Student: Here is a 63-residue minibinder and its target, a bacterial acetyltransferase.

Starting design: NLTFREFLKLYIKVGLIYEIEITKLKKADTKESRALAEKLSKEFKIISEVYAEYAEDNGWFND

Target: MTDLRFDFIDPRHPLYEGELELRFRVLREPLGHAREDVKFPFENESLHLVAHAGGVVQGCVLFNPEDAHSGRLFQMAVLPSLQGKGLGAKLVRALEDELRKRGFRHVHLHARAPVVPFYERLGYAVYDEPFVEVGIPHRHMQRDL

Computed backbone of the complex, before any changes:
Amino acid sequence: MTDLRFDFIDPRHPLYEGELELRFRVLREPLGHAREDVKFPFENESLHLVAHAGGVVQGCVLFNPEDAHSGRLFQMAVLPSLQGKGLGAKLVRALEDELRKRGFRHVHLHARAPVVPFYERLGYAVYDEPFVEVGIPHRHMQRDL
Amino acid sequence: NLTFREFLKLYIKVGLIYEIEITKLKKADTKESRALAEKLSKEFKIISEVYAEYAEDNGWFND
């Protein structure tokens, strides 16, 4: 029996390589980017939430604190599988719960434009102008916790 | 199944078609053109939910 688990990890954790591989396969490889293009300069400062089972990372979402009470949700990726259905919403909710415990009150993100309705269902609202990131249309979205 | 690039091209094309038509109707600003703009906006919302579900199923969320 393999149950899906949610854990906060850091770059020293054994699951970190699996997280990087997921982010590559889902977010970068389809764009033709190289495997080394995955990491951000602030990996160590960020919160890393992974959903995993049997040693396999099936989803992740990261959060980079920008000040004492706010920051950016980024690098959300989910493995396309039957076990991953609804996983995106669960990842966001689990991250938000931890952020509240840590005293964060505001989250913003850069949504790829096609998934704006997903974040709207979770209570995020579009703000500011549309923009392009990694060659993809994006929207700024935000939520008070 | 669509590749991400094929999906993105389709998403952009459909969005532009709706945006252009809705903008023209809003500029005309008659009772009839506003009603049609609202109808097209509702149709595009349904289409956008379909695109969102497709992207969600492939895990293409955010960078």

How does the binder sit?

Tutor: The structures and binding outcomes here are all computed predictions, not measurements. On the binder's first helix, F4, F7, L8, Y11 and I12 cover a nonpolar surface formed by target L31, A113, P114, I136 and P137. On its second helix, A52 rests against target P117, while E49 and E56 form salt bridges with target R121.

The binder ends in a loop, where F61 nestles among target M76, V78, V115 and F118. Binder N62 and D63 pair their backbones with those of target M76 and Q75, and D63 also forms salt bridges with target R28 and R112.

Student: Can you tell me whether the binder mutation A52S damages the interface?

Tutor: No, it likely benefits binding a great deal. Serine keeps alanine's contact with target P117 and adds a hydrogen bond to the backbone of target F118. Its hydroxyl seems to find a partner while taking up little extra room. This mutant becomes the running best.

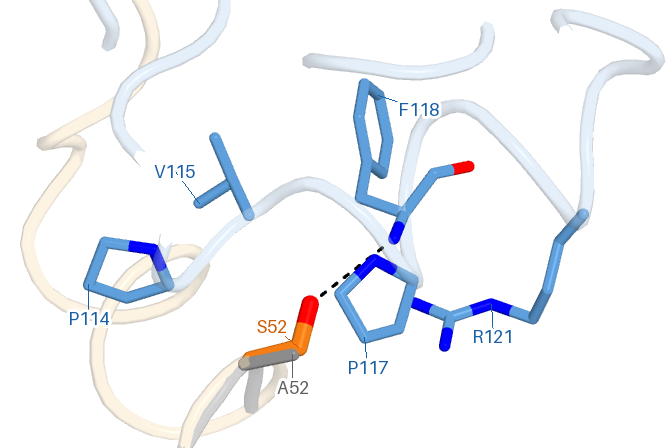
A52S near target P117 and F118, with the old side chain gray, the new one orange and target residues blue. In every panel, a dashed line is a polar contact in that particular model; the discussion ignores those that don't recur across predictions.

Student: True or false: adding F7M would outperform the running best.

Tutor: False, it is predicted to underperform badly. Binder F7 lies against target P114, and with methionine there is no reliable model of the complex. Aromatic rings stack well on proline, so a flexible chain may be a poor substitute.

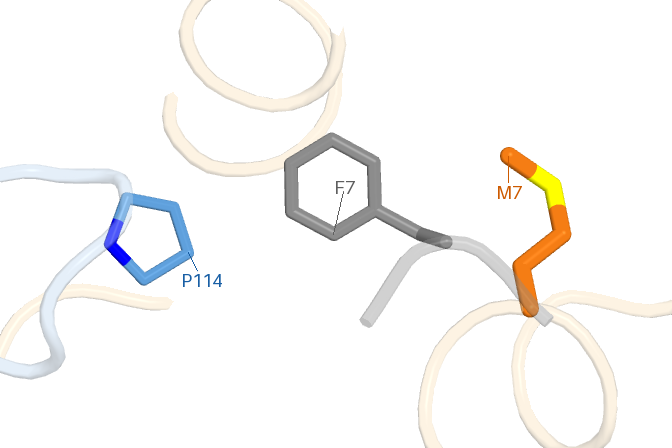
F7M beside target P114.

Student: What does D63E do to binding?

Tutor: Nothing notable; predicted binding holds steady. Glutamate keeps the salt bridges to target R28 and R112 and the hydrogen bonds to target Q75 and H138. Its packing shifts from R28 to target E133, V134 and H138, and binder L8 loses touch with target P137. Charge appears to matter more than length here. D63 stays.

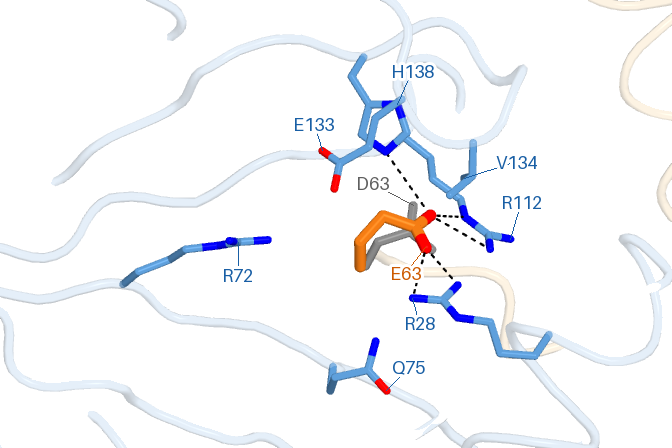
D63E among target R28, Q75, R112, E133 and H138.

Student: Does the binder bind better with A55I?

Tutor: No, far worse in the prediction. A55, on the binder's second helix, only grazes target P114 and V115, and the isoleucine mutant has no dependable placement. There may be too little space for a branched side chain.

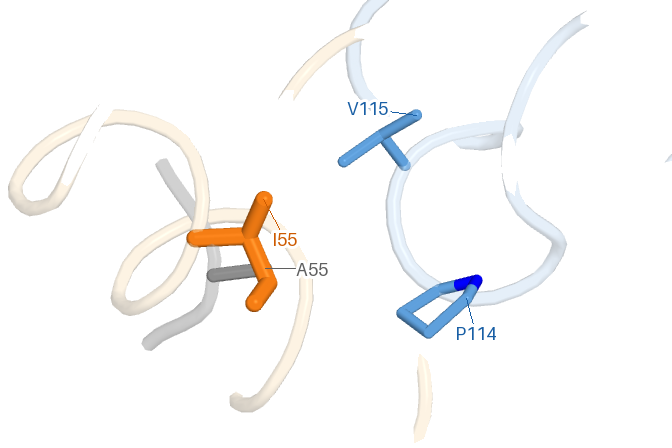
A55I beside target P114 and V115.

Student: Does N62F damage the interface?

Tutor: Yes, predicted binding suffers severely. In the binder's loop, N62 pairs with the backbone of target M76 and hydrogen-bonds to target Y119. Phenylalanine yields no convincing complex, plausibly because its ring is bulky and cannot replace the amide's hydrogen bonding.

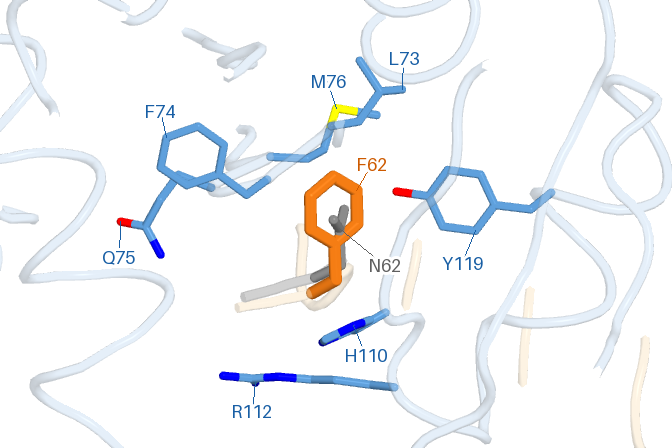
N62F among target F74, Q75, M76 and Y119.

Student: True or false: T23V would outperform the running best.

Tutor: False, it is expected to underperform. Neither threonine nor valine makes lasting contact with the target from this spot on the first helix, so the contacts do not explain the loss.

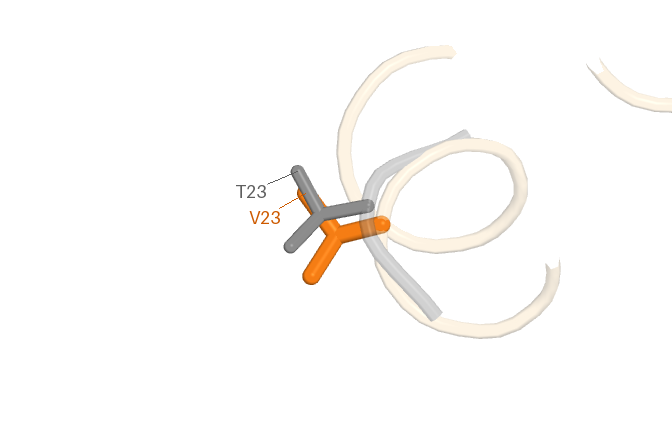
T23V, with no target residue close enough to be drawn.

Student: What does R5K do to binding?

Tutor: It strengthens predicted binding. R5, on the binder's first helix, hydrogen-bonds to the backbone of target L31, whereas lysine leans against that leucine. The charge is unchanged, and lysine's slimmer tip may fit this nonpolar edge better. R5K joins A52S in the running best.

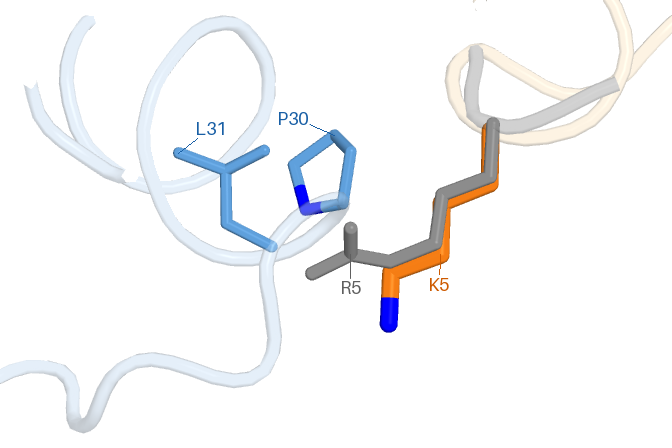
R5K beside target P30 and L31.

Student: Does the binder bind better with G59W?

Tutor: No, it is predicted to be much worse. G59, in the binder's loop, skims target V26, L27, M76, A77 and V78. With tryptophan, no trustworthy arrangement emerges. Its large ring may crowd that surface, or the loop may need a bend that glycine makes easily.

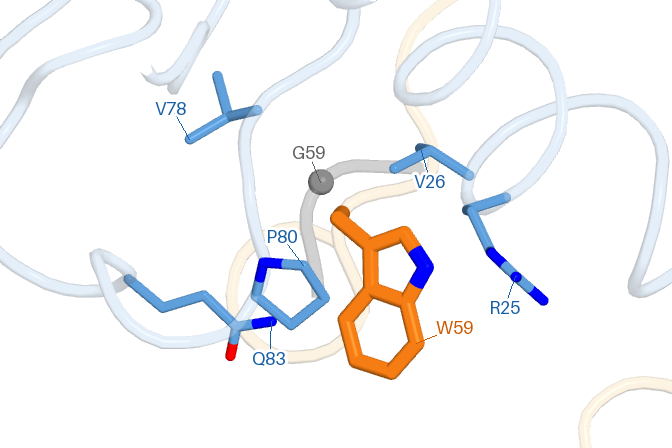
G59W near target R25, V26, V78, P80 and Q83.

Student: Would G59L damage the interface?

Tutor: Yes, modelled binding suffers greatly. Glycine's light contacts again give way to an uncertain complex. Leucine is smaller than tryptophan and chemically suits those nonpolar neighbors, which supports the idea that the position needs glycine's size or backbone freedom.

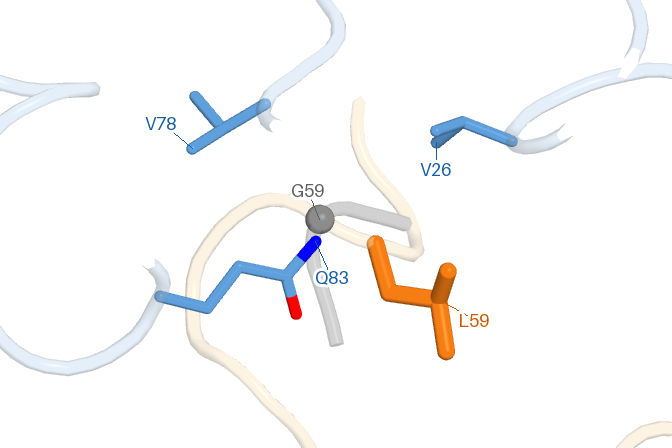
G59L near target V26, V78 and Q83.

Student: True or false: W60S would outperform the running best.

Tutor: False, it is predicted to fall far behind. Binder W60 only brushes target V26, R112 and V115, yet the serine mutant cannot be placed with confidence. Such faint contacts hardly explain the loss, though the large ring might brace the binder's own loop.

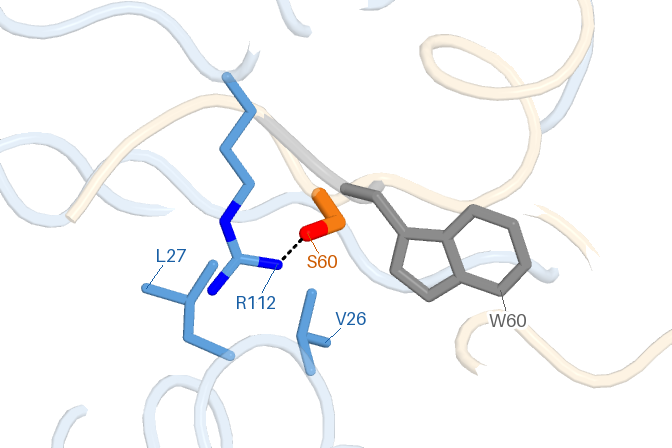
W60S near target V26, L27 and R112.

Student: What does F7R do to binding?

Tutor: It sharply weakens predicted binding. The ring that lies on target P114 gives way to a long, charged chain, and the binding arrangement becomes uncertain. Methionine is nonpolar and also fares badly, so the missing ring is the likelier shared cause.

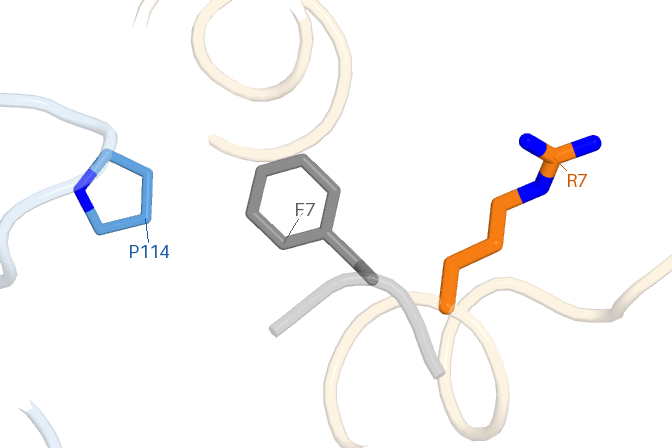
F7R beside target P114.

Student: Does the binder bind better with F61I?

Tutor: No, it is expected to be far worse. In the running best, this loop phenylalanine sits among target M76, V78, G88 and F118. Isoleucine gives no reliable complex. Although hydrophobic, it is shorter and branched, and probably cannot fill the space as a flat ring does.

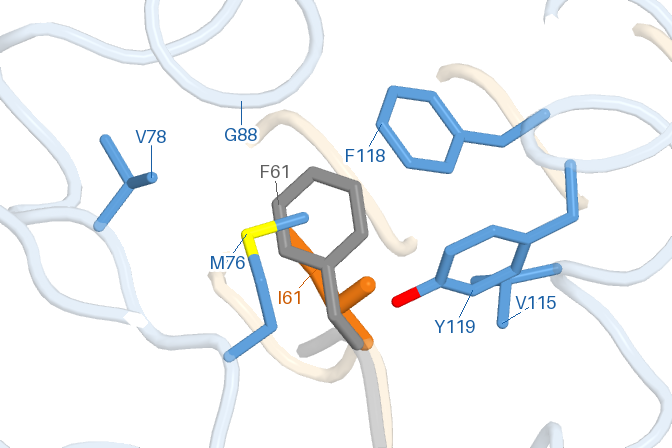
F61I among target M76, V78, G88 and F118.

Student: Can you tell me whether S52A damages the interface?

Tutor: Yes, predicted binding suffers. Returning to alanine keeps the contact with target P117 but removes the hydrogen bond to the backbone of target F118. The hydroxyl thus appears useful with binder K5 present too, and S52 stays.

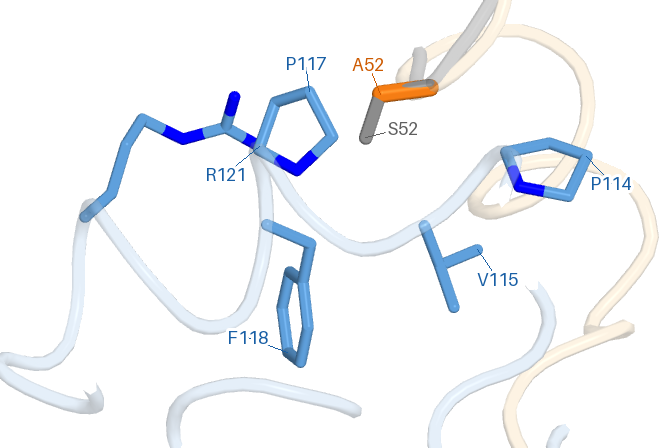
S52A near target P117 and F118.

Student: True or false: F4Y would outperform the running best.

Tutor: False, the two are predicted to tie. Either ring reaches from the first helix to target L31, R112 and I136. Elsewhere, binder W60 gains packing with target V26, and binder F61 a backbone hydrogen bond with target R112. In exchange, binder I12, N62 and D63 lose, respectively, packing with target P137, a backbone bond with target Q75 and packing with target R28. The added hydroxyl seems merely tolerated, so F4 stays.

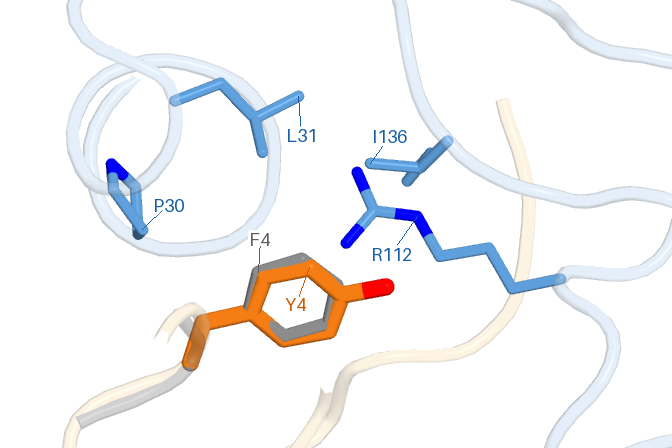
F4Y among target P30, L31, R112 and I136.

Student: What does Y51F do to binding?

Tutor: It strengthens computed binding. On the second helix, either ring only just reaches target P114, and binder I12 loses its contact with target P137, so the contacts do not account for the gain. Removing the hydroxyl might improve the binder's internal packing. Y51F is carried forward with R5K/A52S.

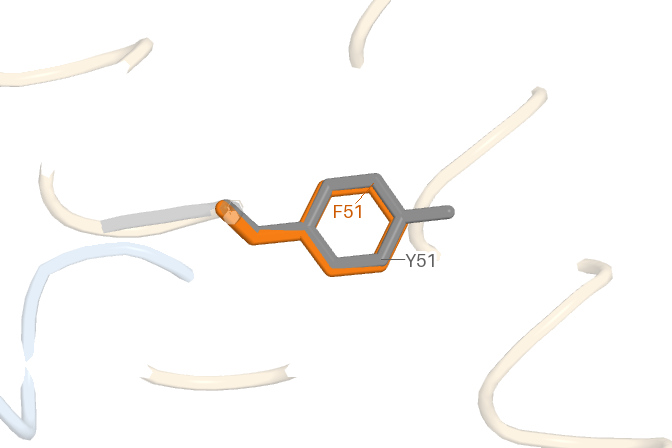
Y51F, with no target residue close enough to be drawn.

Student: Does the binder bind better with N62V?

Tutor: No, much worse by prediction. Asparagine here makes backbone hydrogen bonds with target Q75 and M76 and also bonds to target Y119. Valine loses these bonds, instead packing against the same residues and target F74, L109, H110 and A111. Binder L8, F61 and D63 also lose packing with target I136, G88 and R28, respectively. Together with N62F, this suggests that nonpolar contact cannot replace the hydrogen bonding.

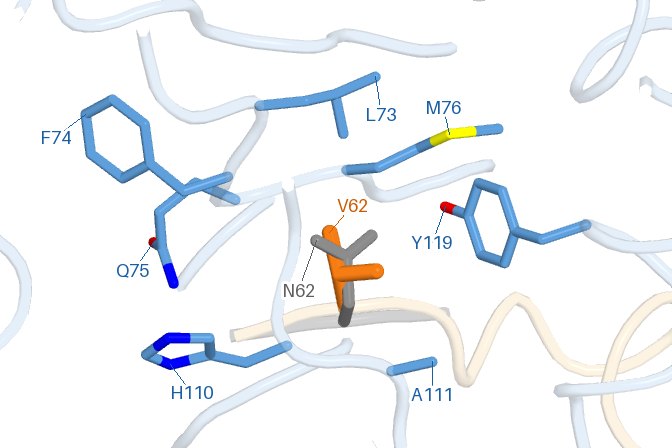
N62V among target F74, Q75, M76, H110, A111 and Y119.

Student: Does E19D damage the interface?

Tutor: No, binding is expected to hold. Neither acid keeps steady contact with the target from this first-helix position, and the charge is preserved. Binder I12 regains its contact with target P137 without evident benefit. E19 stays.

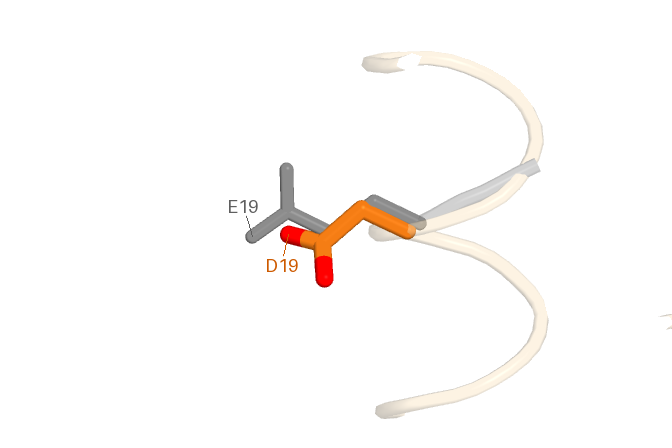
E19D, with no target residue close enough to be drawn.

Student: True or false: S52T would outperform the running best.

Tutor: False, it is predicted to underperform by a wide margin. Threonine still touches target P117 and adds packing with target F118, but its hydrogen bond moves from the backbone of F118 to that of target P114. Binder I12 also regains contact with target P137. The extra methyl group probably crowds the site and redirects the hydroxyl.

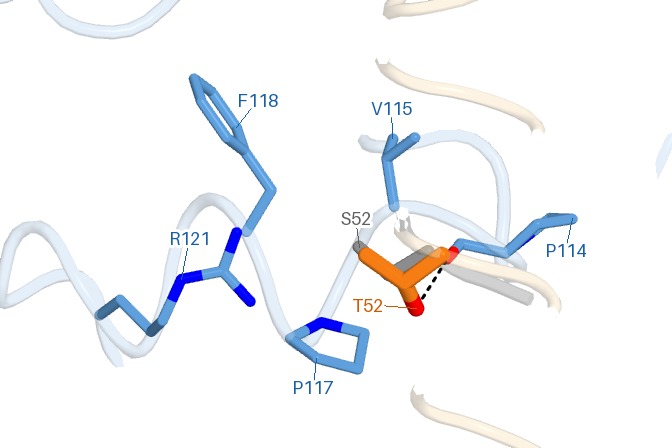
S52T near target P114, P117 and F118.

Student: Which design comes out best overall?

Tutor: The R5K/Y51F/A52S mutant, which is predicted to bind far better than the start and has a confidently modelled interface.

Its sequence: NLTFKEFLKLYIKVGLIYEIEITKLKKADTKESRALAEKLSKEFKIISEVFSEYAEDNGWFND

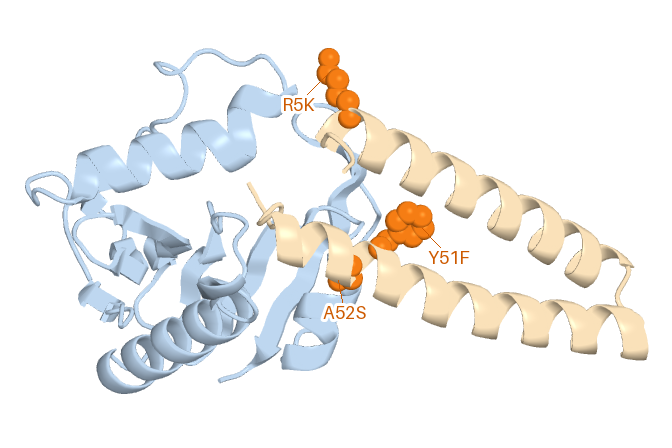
The whole complex, with the target pale blue, the binder pale orange and the R5K/Y51F/A52S side chains as orange spheres.

Student: So what does this target want from a binder?

Tutor: The predictions favor a nonpolar first-helix face, with binder F4, F7, L8 and Y11 covering target L31, A113, P114, I136 and P137. Binder position 7 prefers phenylalanine to a flexible chain, position 4 accepts phenylalanine or tyrosine, and position 5 does better with lysine than arginine.

On the second helix, they favor serine at 52, bonded to the backbone of target F118, and phenylalanine over tyrosine at 51. Binder E49 and E56 pair with target R121, and binder D57 with target K85, although no mutant tests those bridges.

In the binder's loop, they favor the ring of F61, the hydrogen bonding of N62, and either acid at 63 facing target R28 and R112. They argue against adding bulk at binder S52, A55 or G59, making N62 nonpolar, or giving up the rings of W60 and F61.